Fitting a nanobody to an aromatic, charged patch on a thioredoxin-like protein

A surface that mixes aromatic rings with charged side chains asks two things of a binder. The rings offer greasy surface to bury, while the charges, along with any exposed backbone, need polar partners to replace the water they lose. The site considered here has that mixed character, with phenylalanines and tyrosines lying near lysines, an arginine and a glutamate. It belongs to a thioredoxin-like fold domain-containing protein from Alphaproteobacteria, and the binder is a nanobody of 118 residues.

The target sequence: MNELKLIAIITVMTVGGMSKAFADQMVFVHSPGCMYCQMWREEILPIYHKTAEGKRLPLREVNLDKGMPDDLKDLAYPSFTPTFIIVDSENHEVGRILGYNPEFFWGFVQKFIRKIDPKFES

The starting nanobody: EVKLVESGGGLVQPGGSLRLSCAASGFTSSIIYMGWYRQTPGKQRDLVADIILDDDINYGDSVKGRFTISRDNTKNTVYLQMNSLKPEDTAVYYCAAVSASDPNIGYWGQGTQVTVSS

Predicted structure:
Amino acid sequence: MNELKLIAIITVMTVGGMSKAFADQMVFVHSPGCMYCQMWREEILPIYHKTAEGKRLPLREVNLDKGMPDDLKDLAYPSFTPTFIIVDSENHEVGRILGYNPEFFWGFVQKFIRKIDPKFES
Amino acid sequence: EVKLVESGGGLVQPGGSLRLSCAASGFTSSIIYMGWYRQTPGKQRDLVADIILDDDINYGDSVKGRFTISRDNTKNTVYLQMNSLKPEDTAVYYCAAVSASDPNIGYWGQGTQVTVSS
């Protein structure tokens, strides 16, 4: 395996997996008691990693009550949960989805993926 | 009361054109998303075209190059110019919107029928 181990927190990851430190990410910002966060966990989370979108944007969960992680603290602080922030491999923000609406969620995700990967097909 | 009202649907021959309009009223904060969806019986609503924050436009693959979405922010109105219409474009077309005040809630119009038939 491979040089995906440039960041210490990923040194235990195996060759068969994708390293979050080297991939663009979906940052799911959630909080306790957030009803729409729970709805997303029930409806999308069980299948997220099986979708083309989920494979392209590995999920990273952030509990807003614990604050934004140090490597994400330069992003605009979320004022709403859930918030889904798409970041590139250098943690630059590509876009963000405010809230969870089941009918619009995947369309928004696909749109932001195409900003970094114009040939993306879901 | 928040309202989305579609207009401009109808019967048209293949190769024809229609222009749909969706007028939004009753929103107390800015509208951050407007879009067009379509639905045939027994199927889910499919994205046709949308616009986010006035300039981030997206099209469904089957309509690219034939349909054009535009928005008039002075009237809170979104348009769908539909050219080179095909029988498979036959559907009920729905307008959708999301406001900045509560992004979890999507608003829908009542729909307008588009029928492409010889």
């Amino acid at each position: 395996m491979n040089e995906l181990k440039l960041i210490a927190i990923i040194t235990v990851m195996t060759v068969g997996g994708m390293s979050k430190a080297f991939a663009d990410q979906m940052v799911f910002v959630h909080s306790p008691g957030c009803m729409y966060c729970q709805m997303w966990r029930e409806e999308i989370l069980p299948i997220y990693h099986k979708t083309a979108e989920g494979k392209r944007l590995p999920l990273r969960e952030v509990n807003l009550d614990k604050g934004m992680p140090d490597d994400l603290k330069d992003l605009a602080y979320p004022s709403f949960t859930p918030t889904f922030i798409i970041v590139d491999s250098e943690n630059h923000e590509v876009g963000r989805i405010l809230g969870y609406n089941p009918e619009f969620f995947w369309g928004f995700v696909q749109k932001f993926i195409r900003k970094i990967d114009p040939k993306f097909e879901s | 009361e928040v309202k989305l009202v579609e207009s401009g649907g109808g019967l048209v021959q293949p190769g024809g054109s229609l222009r749909l309009s969706c007028a939004a009223s009753g929103f107390t904060s800015s509208i951050i998303y407007m879009g067009w969806y379509r639905q045939t019986p027994g199927k889910q609503r499919d994205l046709v075209a949308d616009i986010i924050l006035d300039d981030d436009i997206n099209y469904g693959d089957s309509v690219k190059g034939r349909f054009t979405i535009s928005r008039d922010n002075t009237k809170n109105t979104v348009y769908l110019q539909m050219n080179s219409l095909k029988p498979e474009d036959t559907a009920v077309y729905y307008c959708a919107a999301v406001s900045a005040s509560d992004p979890n809630i999507g608003y829908w119009g009542q729909g307008t029928q588009v029928t492409v038939s010889s």

Every structure and every effect on binding described here is computed, not measured. Residues are numbered sequentially along each chain, without an antibody numbering scheme. Each variant is built from and compared with the best design so far, called the reference. At first that is the starting nanobody, which cannot be placed on the target with any confidence.

With G106→L installed in CDR3, the third of its binding loops, the nanobody is predicted to be an inferior binder. Leucine adds a greasy side chain and removes some of glycine's backbone freedom. Neither version has a dependable position on the target, so no contact explains the loss, and glycine stays.

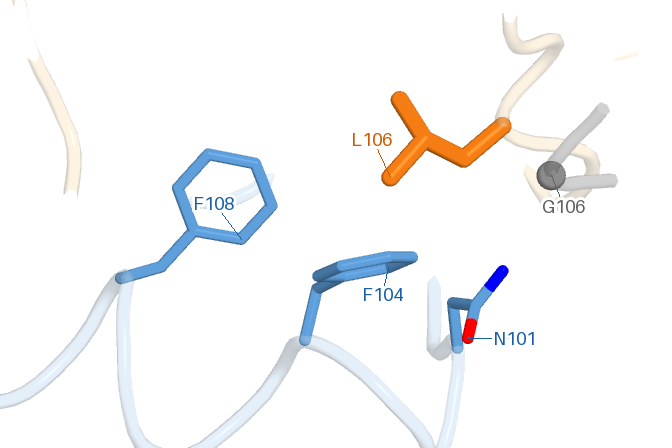
Binder G106→L, with the old residue in gray, the new side chain in orange and target residues N101, F104 and F108 in blue. The close-ups each come from a single predicted structure, whose polar contacts are dashed; the text counts only contacts that most of the models share.

If N104→R were made in the same loop, binding would be expected to suffer. A short, neutral amide gives way to a long, positively charged side chain. The placement is uncertain both before and after, so the effects of size and charge cannot be told apart.

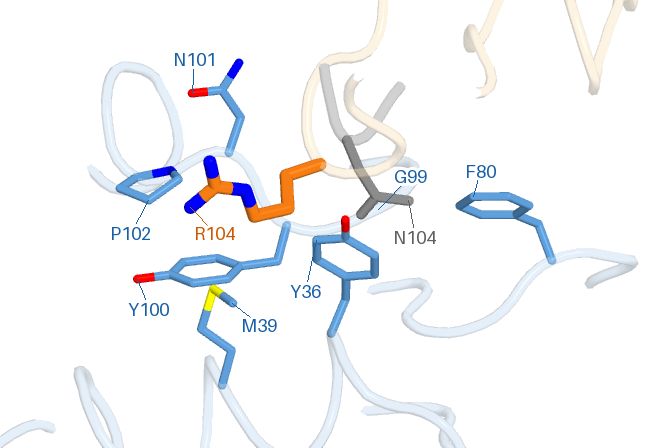
Binder N104→R, shown with target residues including Y36, F80, Y100 and N101.

N104→A is predicted to impair binding too. Alanine trims the binder's side chain to a methyl group that cannot hydrogen bond. There are still no trustworthy contacts to read, but both a larger and a smaller residue have now fallen behind asparagine, which is kept.

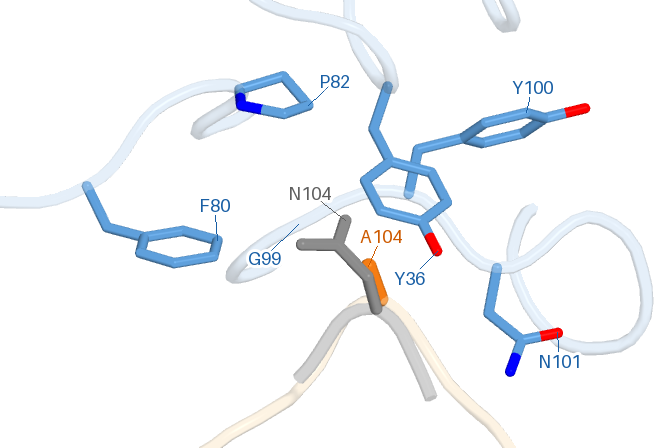
Binder N104→A, shown with target Y36, F80, P82, G99, Y100 and N101.

If P103→Y and N104→H go ahead together, the reference is expected to remain the better binder. The pair puts two aromatic rings side by side in CDR3 and releases proline's constraint on the backbone. No reliable complex emerges, and the loss cannot be assigned to either substitution alone.

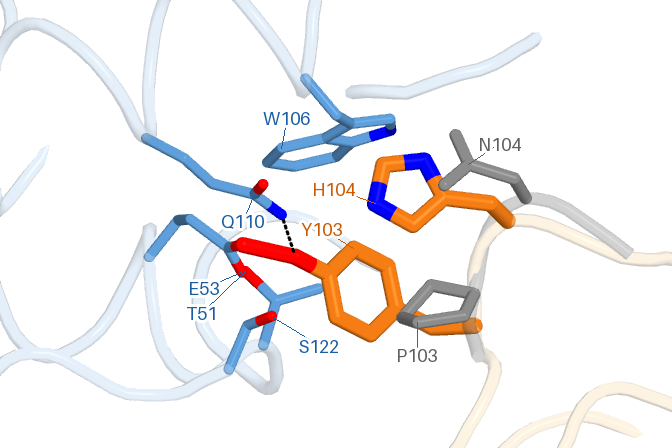
Binder P103→Y and N104→H, with the old binder laid onto the new pose and target T51, E53, W106, Q110 and S122 drawn.

Modelling G106→M against the target places it below the reference. The docking remains unresolved. Flexible methionine has now failed where branched leucine did, which may mean that this point in the binder's loop prefers glycine's small size or its range of backbone angles.

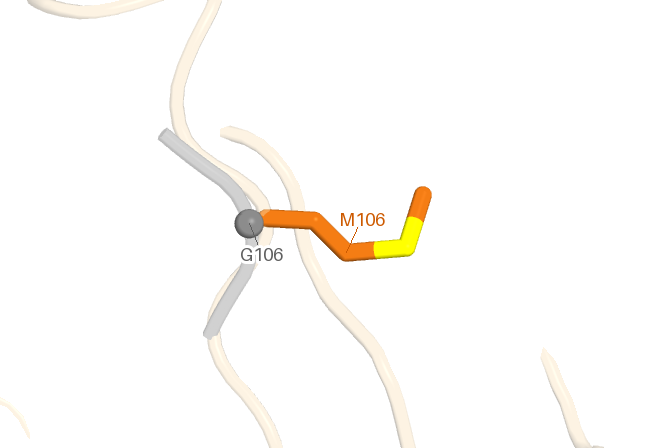
Binder G106→M, with the old binder laid onto the new pose and no target residue near enough to draw.

Predicted affinity for the A96→V variant goes down. Valine adds two methyl groups at the base of CDR3. Without a credible arrangement of the two proteins, contacts offer no explanation, and the binder keeps its alanine.

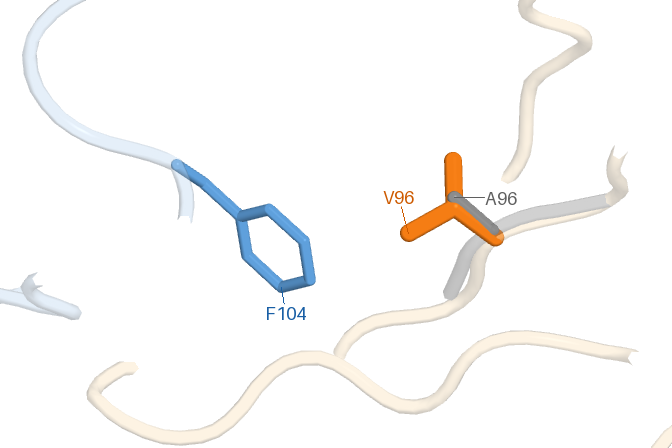
Binder A96→V near target F104, with the old binder laid onto the new pose.

With I105→F in place, the nanobody is expected to be a poorer binder. This CDR3 position stays hydrophobic but trades a branched chain for a flat ring. An extra ring might seem a natural match for an aromatic site, yet the binder still finds no definite position, and the starting sequence remains the reference.

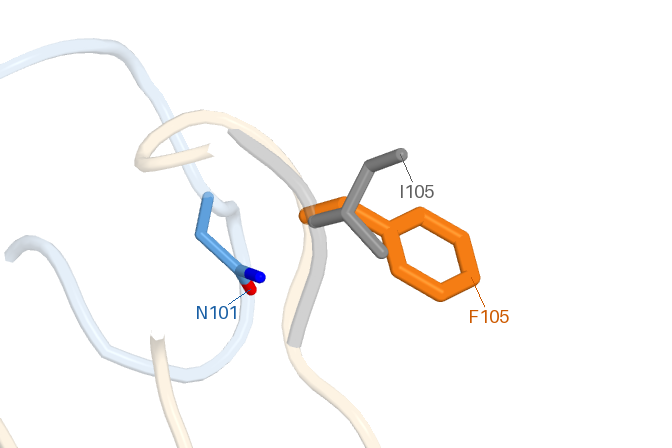
Binder I105→F, shown with target N101.

If V98→I were made in CDR3, binding would be greatly improved, according to the prediction. The valine version has no settled place on the target, whereas this one docks with binder I98 resting against target F104 and F108. Isoleucine keeps valine's branch next to the backbone and reaches one carbon further. That extra reach plausibly fills a gap beside the two phenylalanine rings, burying enough greasy surface to favor one orientation. This variant becomes the reference.

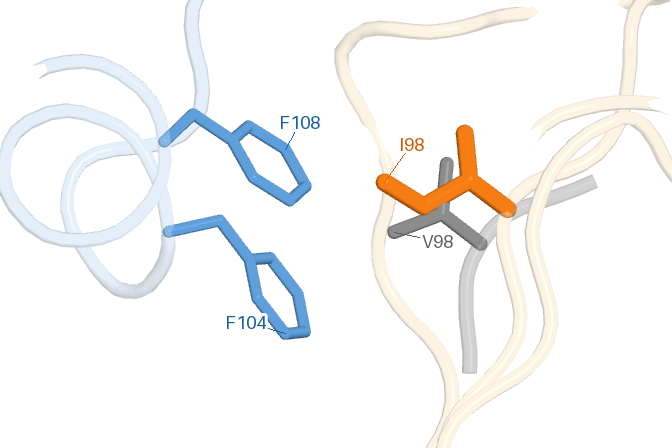
Binder V98→I, shown with target F104 and F108.

I57→T, in CDR2, is predicted to improve binding. The isoleucine has no consistent contact with the target, and the threonine only grazes target K111. Next door, however, binder D56 gains a backbone hydrogen bond to that same lysine. The benefit may therefore be indirect, with a smaller, more polar residue letting the loop settle against the target helix. T57 joins I98 in the reference.

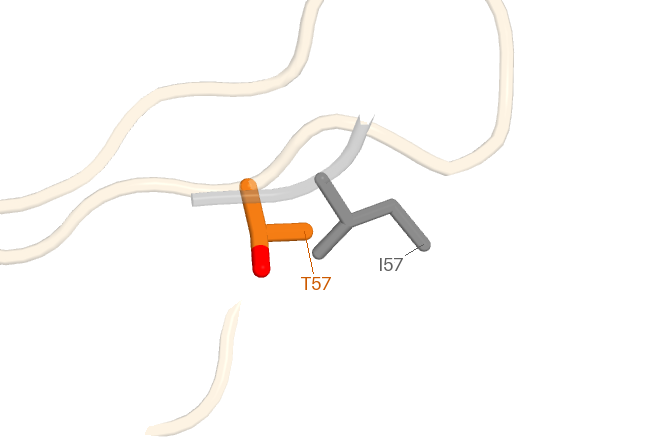
Binder I57→T, with no target residue near enough to draw.

If N104→W goes ahead, the reference is expected to be by far the better binder. Now that the reference is docked, the role of binder N104 can be read. It nestles against target Y36 and F80, hydrogen bonds to the backbone of target Y100, and uses its own backbone to bond with target N101. With tryptophan, the complex is no longer well defined. The large double ring probably cannot reproduce the fit of a compact amide, so asparagine stays.

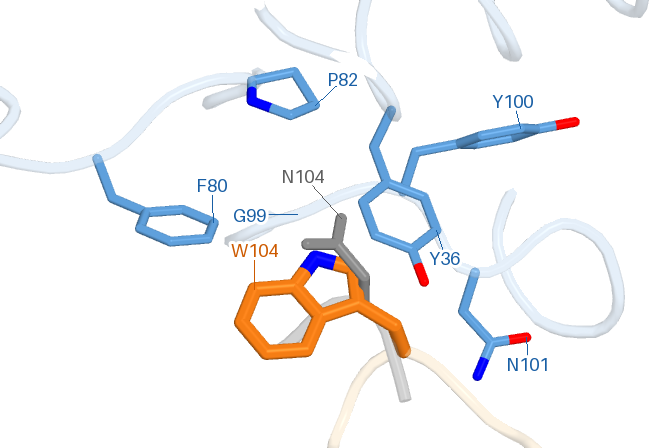
Binder N104→W, shown with target Y36, F80, P82, G99, Y100 and N101.

Modelling L53→G and N58→Q together places the variant above the reference. Both positions lie in CDR2. Binder residue 53 makes no lasting contact as either leucine or glycine, while residue 58 lies against target K111 as either asparagine or glutamine. The longer glutamine may sit more comfortably along the lysine, or glycine may relax the loop, but the contacts do not reveal which matters. Both substitutions are carried forward.

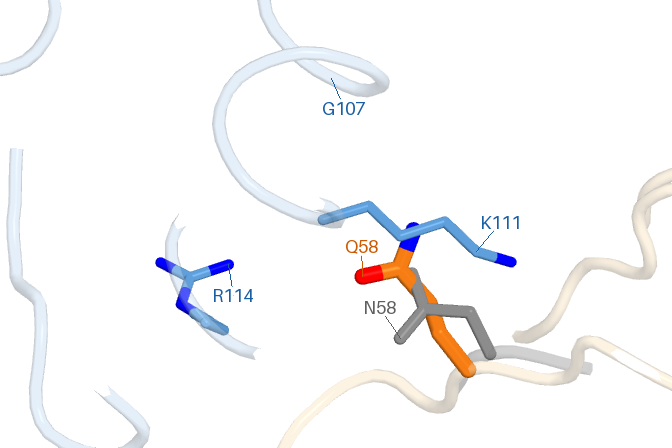
Binder N58→Q, shown with target G107, K111 and R114.

Predicted affinity for the A96→I variant drops sharply. Binder A96 touches target F104, and isoleucine touches the same ring, so a lost partner is not the explanation. A likely reading is that the space suits a methyl group and that more bulk disturbs the packing around it. That would also fit the earlier loss with valine, although that comparison lacks a reliable structure. Alanine is retained.

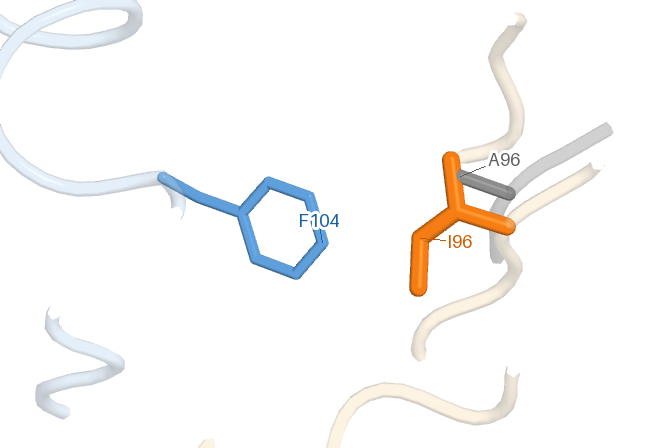
Binder A96→I, shown with target F104.

With Y33→N installed in CDR1, the nanobody is predicted to be a much weaker binder. The tyrosine lies against both target F104 and F108. Asparagine keeps only the contact with F108, and the binder shifts on the target. A broad aromatic face seems to bridge the two rings in a way that a small polar amide cannot, so the reference keeps Y33.

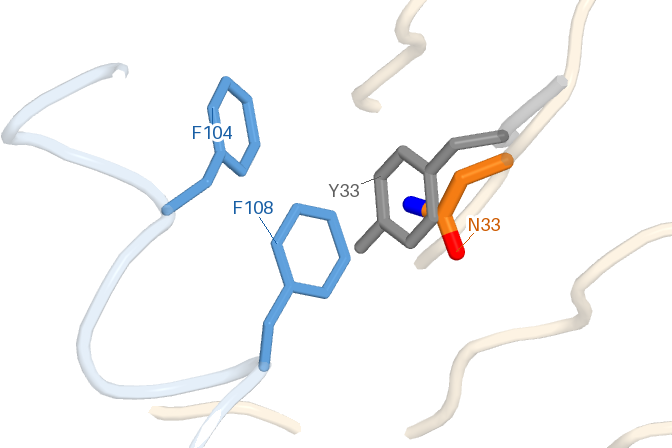
Binder Y33→N, shown with target F104 and F108.

If N104→V were made, modelled binding would be severely compromised. Valine is close to asparagine in size, but it branches earlier and has no polar atoms in its side chain. It cannot offer a side-chain hydrogen bond to the backbone of target Y100, and the variant loses its defined placement. Greasy surface alone appears insufficient here, even beside target Y36 and F80.

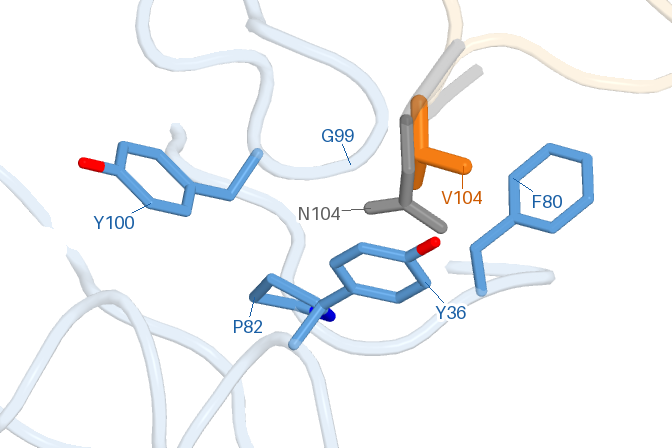
Binder N104→V, shown with target Y36, F80, P82, G99 and Y100.

T57→Y combined with N104→D is predicted to impair binding badly. The contacts hardly register the change. Binder Y57 skims target K111 just as threonine does, and binder D104 keeps the packing with target Y36 and F80 and the hydrogen bonds to Y100 and N101. One possibility is that tucking a negative charge among aromatic rings costs too much in lost hydration. Another is that tyrosine undoes the benefit of a small residue at position 57. Neither substitution is tested alone, and both are dropped.

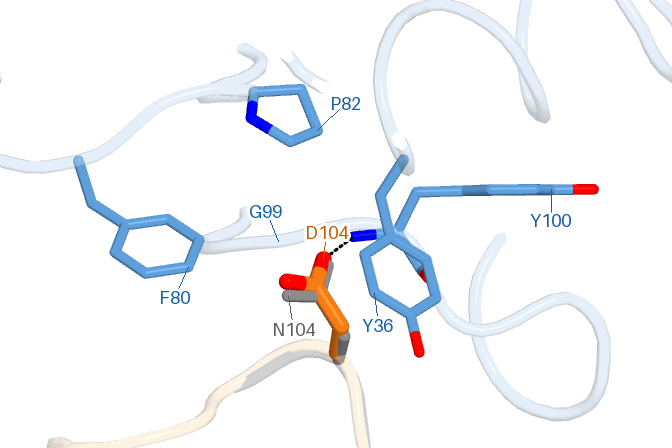
Binder N104→D, shown with target Y36, F80, P82, G99 and Y100.

If N104→T goes ahead, the reference is predicted to bind far better than the variant. Threonine is small, neutral and able to hydrogen bond, yet the orderly contacts with target Y36, F80, Y100 and N101 give way to an uncertain placement. Its hydroxyl sits closer to the backbone than asparagine's amide atoms do, which suggests that reach and geometry matter as well as polarity. The reference is unchanged.

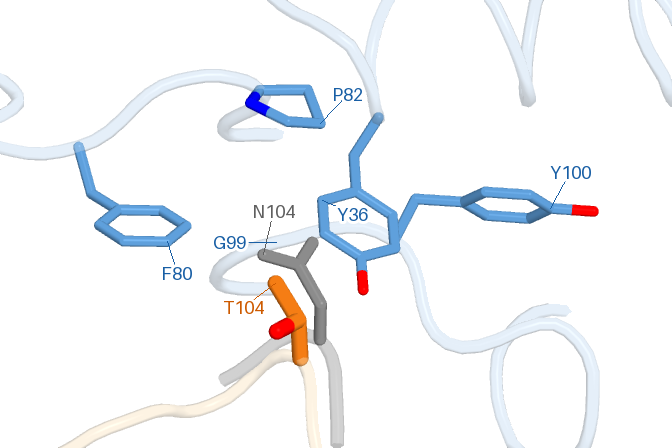
Binder N104→T, shown with target Y36, F80, P82, G99 and Y100.

Modelling D50→K against the target places it far below the reference. Binder D50, in CDR2, forms a salt bridge with target K111. Lysine removes that attraction and would put one positive charge near another, which probably explains why the variant no longer docks convincingly. The aspartate stays.

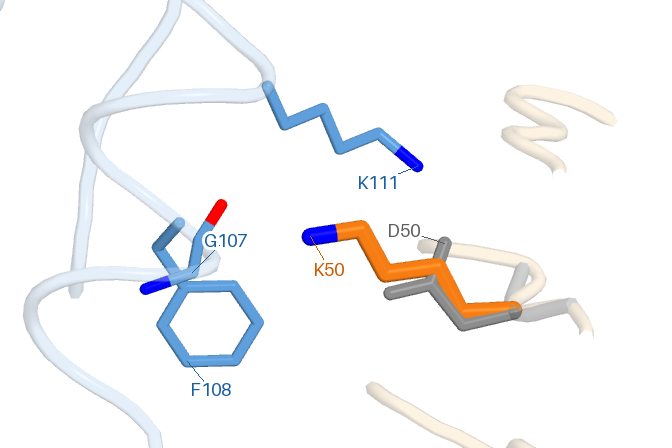
Binder D50→K, with the variant laid onto the earlier design's pose and target G107, F108 and K111 drawn.

The best design overall carries L53→G, I57→T, N58→Q and V98→I. It is predicted to bind far better than the starting nanobody, and its interface is modelled with confidence.

Its sequence: EVKLVESGGGLVQPGGSLRLSCAASGFTSSIIYMGWYRQTPGKQRDLVADIIGDDDTQYGDSVKGRFTISRDNTKNTVYLQMNSLKPEDTAVYYCAAISASDPNIGYWGQGTQVTVSS

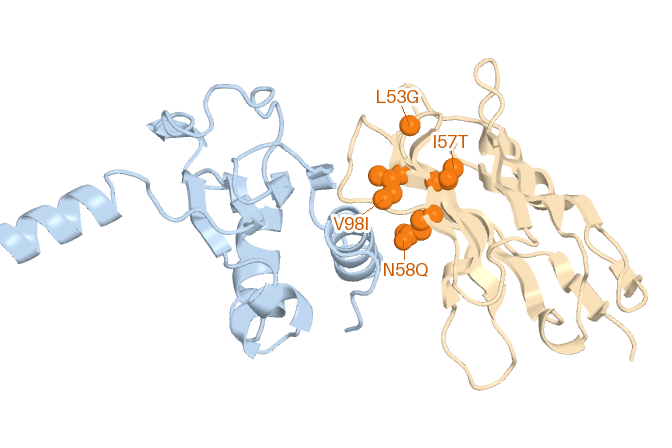
The whole final complex, with the target in pale blue, the binder in pale orange and the side chains that differ from the start as orange spheres.

Against this target, the predictions favor a closely fitted hydrophobic cradle around target F104 and F108. Binder Y33 and I98 touch both rings, while binder A96 and the framework residues Y37 and W108 add to the packing around target F104. Binder W108 also hydrogen bonds to target E103. The preferred size depends on the position: an aromatic ring at 33, isoleucine over valine at 98, and a small alanine at 96.

At the target's Y100 and N101 loop, the predictions favor asparagine at binder position 104, where it combines hydrogen bonds with packing against target Y36 and F80. Every variant that replaces it fares worse, although histidine and aspartate are tried only alongside a second substitution. Beside it, binder P103 rests on target F80 and L98. Binder I105 and G106 are also preferred to their tested replacements, though only in designs with no reliable placement.

Along the target's basic helix, the predictions favor an acidic CDR2. Binder D50 pairs with target K111, and binder D56 with both K111 and K115. Binder I52 lies against target K111 and F112, binder Q58 also leans on K111, and threonine does better than isoleucine at position 57. The changes to avoid, on this computed evidence, are a positive charge at binder position 50, extra bulk at 96, loss of the ring at 33, and replacement of the asparagine at 104.